A proline in a loop, with a leucine beside it, marks one side of this site; helices bearing aromatic and aliphatic side chains form the other. The target is a protein from Pseudomonadota containing an antitoxin Xre/MbcA/ParS-like toxin-binding domain, and the binder is an antibody Fv. Every structure here is a model, and every verdict on binding is a prediction from that model, not a measurement.

Target sequence: MNQPLFNTVSDDYIGFHKEGVKKVVNFLNFHNNEVSKATGQTVKSIRYDERMPRELKERLEEIGNLINLTANYFQGDLEKTTLWFNTRNPLLGDMSPKEMIAFGRYEKLRKFILNAISGIKP

Starting antibody: VH: EVQLVESGGGLVQPGGSLRLSCAASGFSLSYFLIHWVRQAPGKGLEWVASIVSKGGTTYYADSVKGRFTISADTSKNTAYLQMNSLRAEDTAVYYCARPEHPLSPFMENAYWGQGTLVTVSS VL: DIQMTQSPSSLSASVGDRVTITCRASQSISNALAWYQQKPGKAPKLLIYSYNYLESGVPSRFSGSRSGTDFTLTISSLQPEDFATYYCQQSGYSSTAWKTFGQGTKVEIK

Numbering runs sequentially along each chain. Each round is compared with the reference, the best design so far.

## Round 1: CDR-H1 and CDR-L3

The substitutions are Y to N at heavy-chain position 31 and S to Y at light-chain position 94. Computed binding goes up, and the pair becomes the reference.

Heavy-chain Y31 rests against target I120. The smaller asparagine keeps that contact and adds a hydrogen bond to target N115, a natural partner for an amide. Light-chain position 94 makes no lasting contact with either side chain, though its neighbor Y93 now reaches target D94. The new hydrogen bond is a plausible explanation, but neither substitution is tested alone.

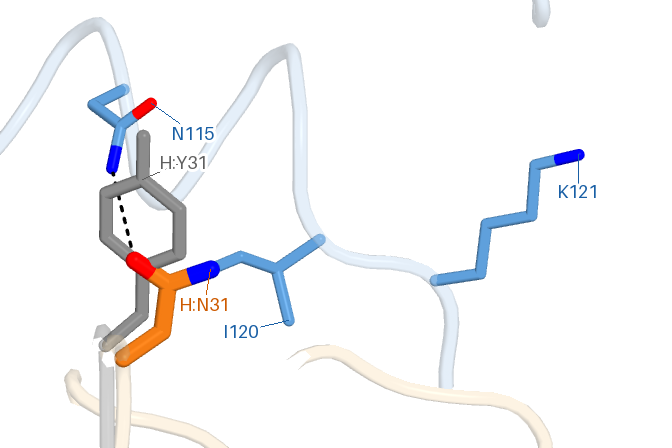
Y to N at heavy-chain position 31 near target N115, I120 and K121, with the old side chain gray, the new one orange and target residues blue. Each close-up shows one of several predicted models, with close polar atoms joined by dashes; the description keeps to bonds found in a majority of the models.

## Round 2: a CDR-L3 tryptophan

Changing W to V at light-chain position 98 is predicted to be very damaging.

In the reference, the tryptophan lies against target P90, and aromatic faces pair well with proline rings. With valine, no reliable bound arrangement emerges. The short side chain probably cannot reach the proline, and may also support the neighboring antibody loops less well.

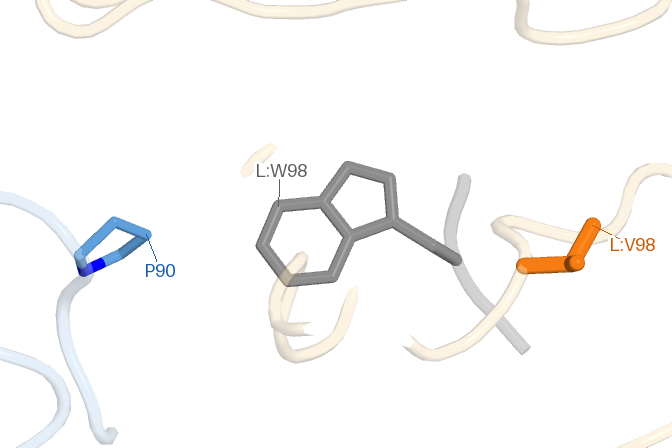
W to V at light-chain position 98, beside target P90.

## Round 3: a CDR-H3 proline

With P to Y at heavy-chain position 102, computed binding goes down sharply.

The proline fits against target A116 and I120 while restricting the backbone of its own loop. The tyrosine variant cannot be placed on the target with confidence. A large ring may crowd this helical surface, or the loop may lose its shape without proline.

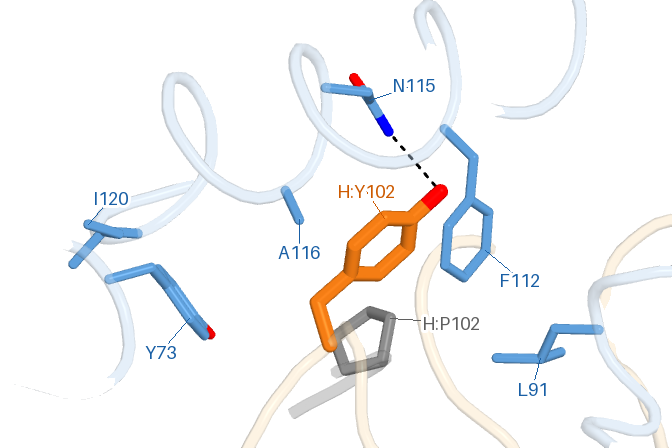
P to Y at heavy-chain position 102, with target Y73, L91, F112, N115, A116 and I120.

## Round 4: a CDR-L3 tyrosine

The variant carrying Y to S at light-chain position 93 is expected to be a weaker binder.

The tyrosine spreads across target R88, N89, P90 and D94, whereas serine holds no consistent contact. Heavy-chain Y59 also leaves P90, and the hydrogen bonds from heavy-chain N31 to target N115 and light-chain Y53 to target D77 disappear. Removing the ring seems to loosen the fit well beyond its own patch.

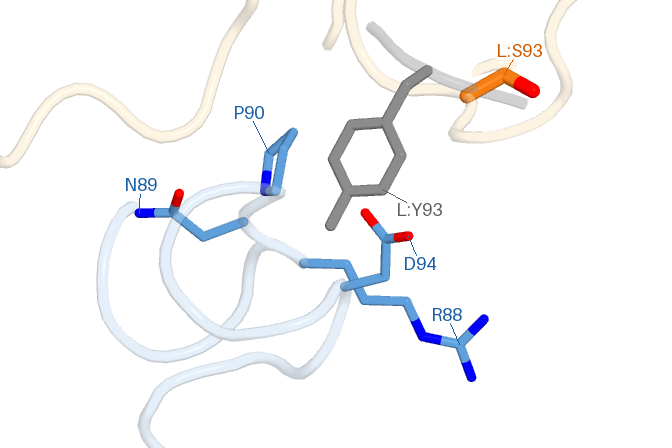
Y to S at light-chain position 93, with target R88, N89, P90 and D94.

## Round 5: two CDR-H3 positions

This round combines L to Q at heavy-chain position 103 with F to I at position 106. Together they are predicted to be severely damaging.

L103 nestles among target Y73, F74, W84, F112, A116 and I117, and its backbone hydrogen-bonds to W84. Heavy-chain F106 covers target L83 and T87. The variant yields no trustworthy model of the complex. Burying a polar amide in such an oily pocket is probably costly, although the isoleucine may contribute too.

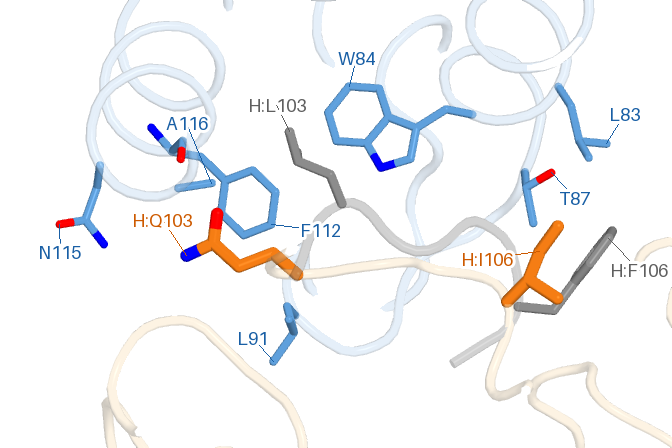
L to Q at heavy-chain position 103 and F to I at 106, with target L83, W84, T87, L91, F112, N115 and A116.

## Round 6: a CDR-L2 hydroxyl

Computed binding goes down on changing Y to F at light-chain position 53.

Both rings lie against target D77 and K80, but only tyrosine can donate a hydrogen bond to D77. Elsewhere, heavy-chain N31 loses its bond to target N115, heavy-chain P105 leaves K80, and light-chain Y93 leaves target D94. Since only a hydroxyl is removed, that group appears to help position the antibody.

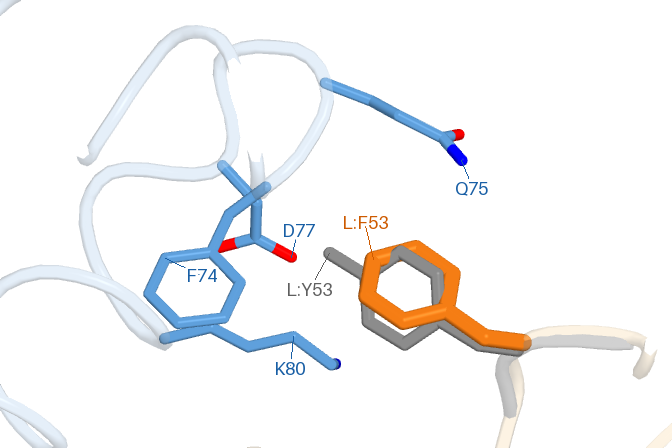
Y to F at light-chain position 53, with the old binder overlaid on the new pose near target F74, Q75, D77 and K80.

## Round 7: the CDR-H3 pair again

Here the heavy chain takes L to K at position 103 and F to Y at position 106. The result is expected to be a much weaker binder.

No dependable pose remains to show what replaces the old contacts. Lysine would bring a charge into the hydrophobic pocket around target W84, which is the likelier problem, but the tyrosine's effect cannot be separated from it.

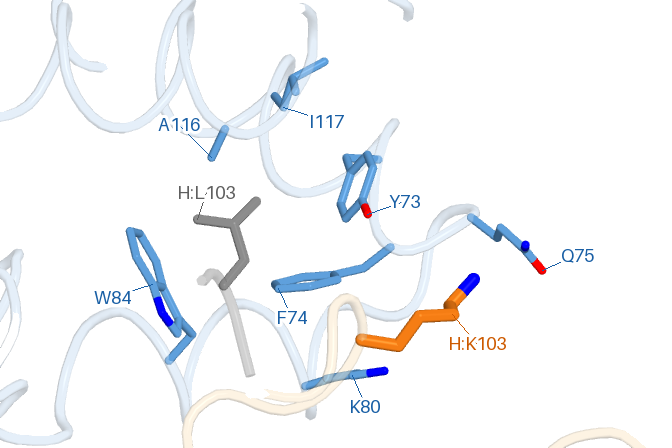
L to K at heavy-chain position 103, with the variant overlaid on the earlier pose among target Y73, F74, Q75, K80, W84, A116 and I117.

## Round 8: a CDR-H3 histidine

Substituting H to M at heavy-chain position 101 sends computed binding steeply down.

The histidine touches target Y73, A116 and I120, and hydrogen-bonds to Y73 and the backbone of A116. Methionine offers nonpolar surface but cannot reproduce those bonds, and its binding geometry is left uncertain. This position seems to need polar atoms held in a fixed orientation.

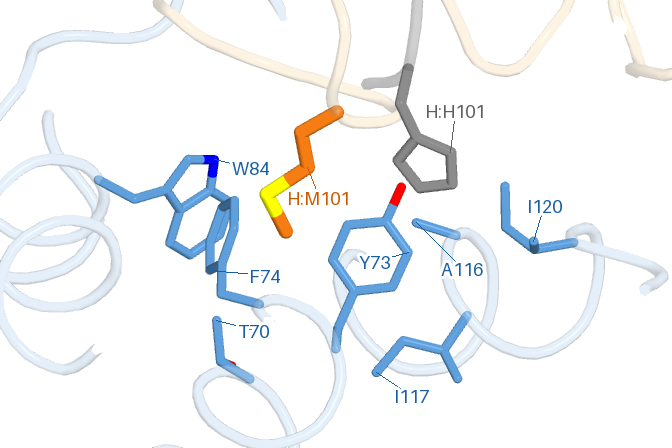
H to M at heavy-chain position 101, with target T70, Y73, F74, W84, A116, I117 and I120.

## Round 9: the CDR-H3 leucine alone

On its own, L to A at heavy-chain position 103 is predicted to be highly damaging.

Where leucine fills the pocket around target W84 and F112, alanine would leave a cavity, and the model finds no convincing complex. With position 106 unchanged, this round shows that the leucine matters in itself. Being nonpolar is apparently not enough without the volume.

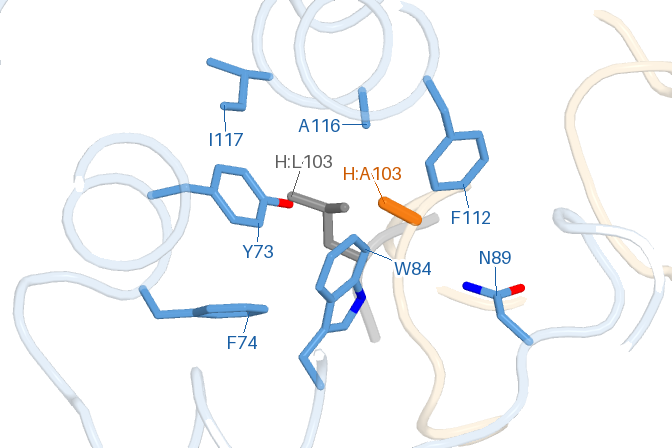
L to A at heavy-chain position 103, with target Y73, F74, W84, N89, F112, A116 and I117.

## Round 10: CDR-L2 and CDR-L3

The light chain receives S to I at position 50 and Y to E at position 93. Computed binding goes down.

Serine only grazes target L83, while isoleucine settles against both K80 and L83. Glutamate, however, keeps none of the tyrosine's contacts with the target loop around P90. Heavy-chain N31 also loses its bond to target N115, and heavy-chain P105 leaves L83. By analogy with round 4, the missing ring probably explains the decline; the value of isoleucine alone is unknown.

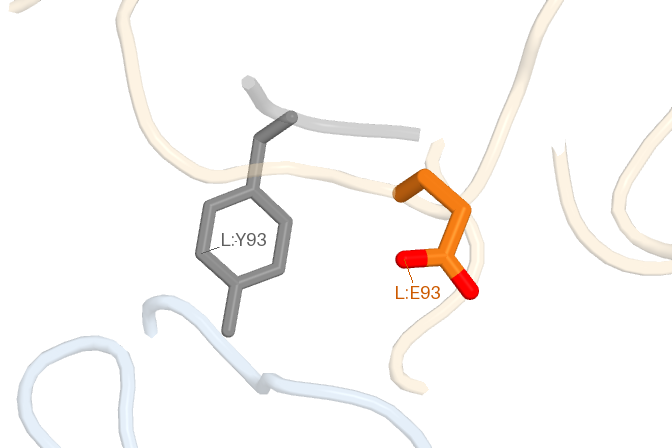
Y to E at light-chain position 93, with the old binder overlaid on the new pose and no target residue near enough to draw.

## Round 11: a CDR-H1 leucine

The substitution L to M at heavy-chain position 33 is predicted to be advantageous, and it joins the reference.

Leucine touches target P90; methionine touches L91 as well. Its longer, flexible side chain presumably follows this nonpolar loop surface more closely.

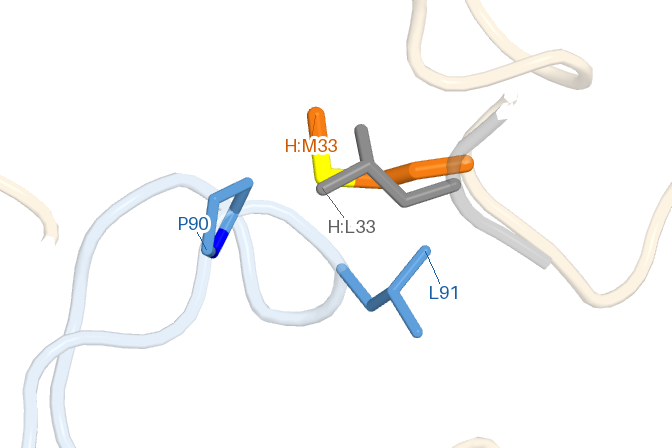
L to M at heavy-chain position 33, beside target P90 and L91.

## Round 12: a CDR-L1 alanine

After A to L at light-chain position 32, the antibody is expected to be a far weaker binder.

Alanine has no persistent target contact, and leucine merely brushes target L83. Meanwhile heavy-chain P105 and F106 both lose L83, and heavy-chain N31 loses target I120. The added bulk may displace CDR-H3, giving up established packing for very little.

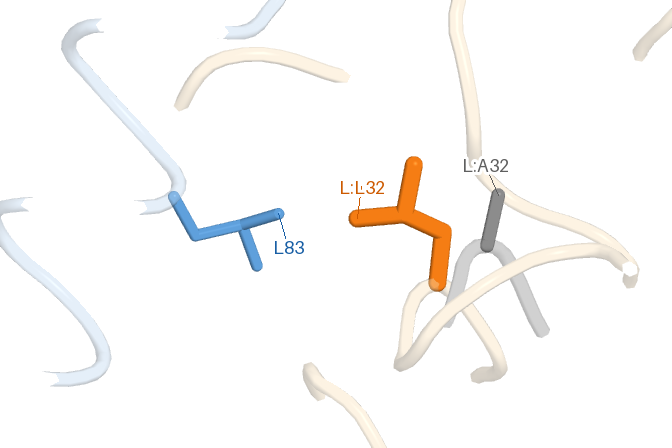
A to L at light-chain position 32, beside target L83.

## Round 13: a CDR-H3 phenylalanine

With F to P at heavy-chain position 106, computed binding goes up, and this variant becomes the reference.

Phenylalanine covers target L83 and T87, whereas proline meets target P90. In the heavy chain, N31 loses target I120, L103 loses F74, and P105 loses L83. These contacts alone do not explain the gain; proline may hold the loop in a favorable shape.

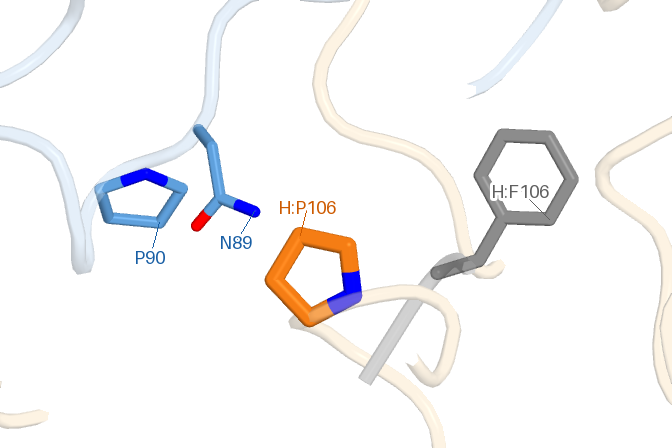
F to P at heavy-chain position 106, with the old binder overlaid on the new pose near target N89 and P90.

## Round 14: position 103 revisited

Changing L to Y at heavy-chain position 103 is predicted to be strongly damaging.

Leucine still sits among target Y73, W84, F112, A116 and I117, but tyrosine gives no credible bound model. It is probably too large, and its hydroxyl poorly suited to burial. Taken with the alanine, glutamine and lysine variants, this suggests a pocket selective for both size and nonpolar character.

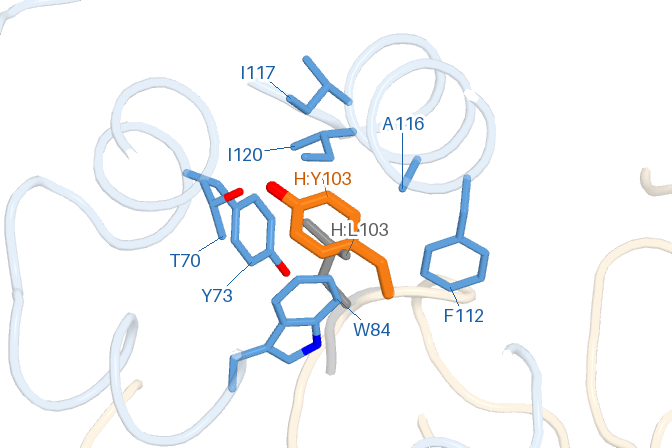
L to Y at heavy-chain position 103, with target T70, Y73, W84, F112, A116, I117 and I120.

## What the site favors

The best design comes from round 13 and carries heavy-chain N31, M33 and P106 with light-chain Y94. It is expected to be a much stronger binder than the starting antibody, though its modeled interface is only moderately certain.

Final antibody: VH: EVQLVESGGGLVQPGGSLRLSCAASGFSLSNFMIHWVRQAPGKGLEWVASIVSKGGTTYYADSVKGRFTISADTSKNTAYLQMNSLRAEDTAVYYCARPEHPLSPPMENAYWGQGTLVTVSS VL: DIQMTQSPSSLSASVGDRVTITCRASQSISNALAWYQQKPGKAPKLLIYSYNYLESGVPSRFSGSRSGTDFTLTISSLQPEDFATYYCQQSGYYSTAWKTFGQGTKVEIK

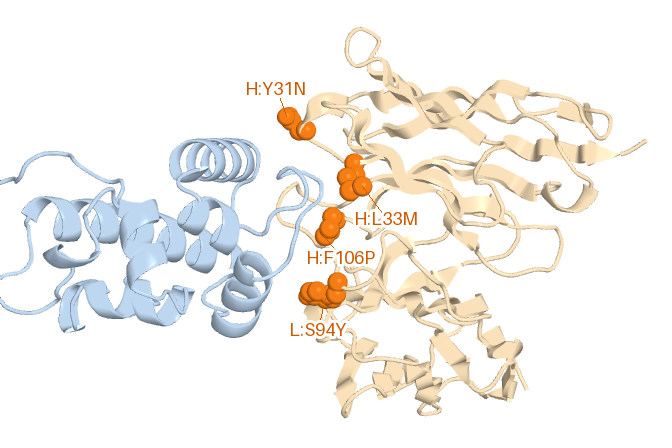
The whole final complex, with the target pale blue, the binder pale orange and side chains that differ from the start as orange spheres.

The predictions favor an intact CDR-H3 core against the target's helices: H101 to hydrogen-bond with target Y73 and the A116 backbone, compact P102 against target F112 and A116, and L103 in the pocket at target W84. Around target P90 they favor close nonpolar packing, supplied in the final model by heavy-chain M33, V52, Y59 and P106. At the polar edge, light-chain Y53 needs its hydroxyl for target D77, and the unchanged light-chain N31 bonds to target E79.

The predictions also favor keeping light-chain Y93 and W98 aromatic, although neither is among the final model's main contacts. They argue against shrinking, enlarging or adding polarity to heavy-chain L103, removing the hydrogen bonds of heavy-chain H101, and adding bulk at heavy-chain position 102 or light-chain position 32.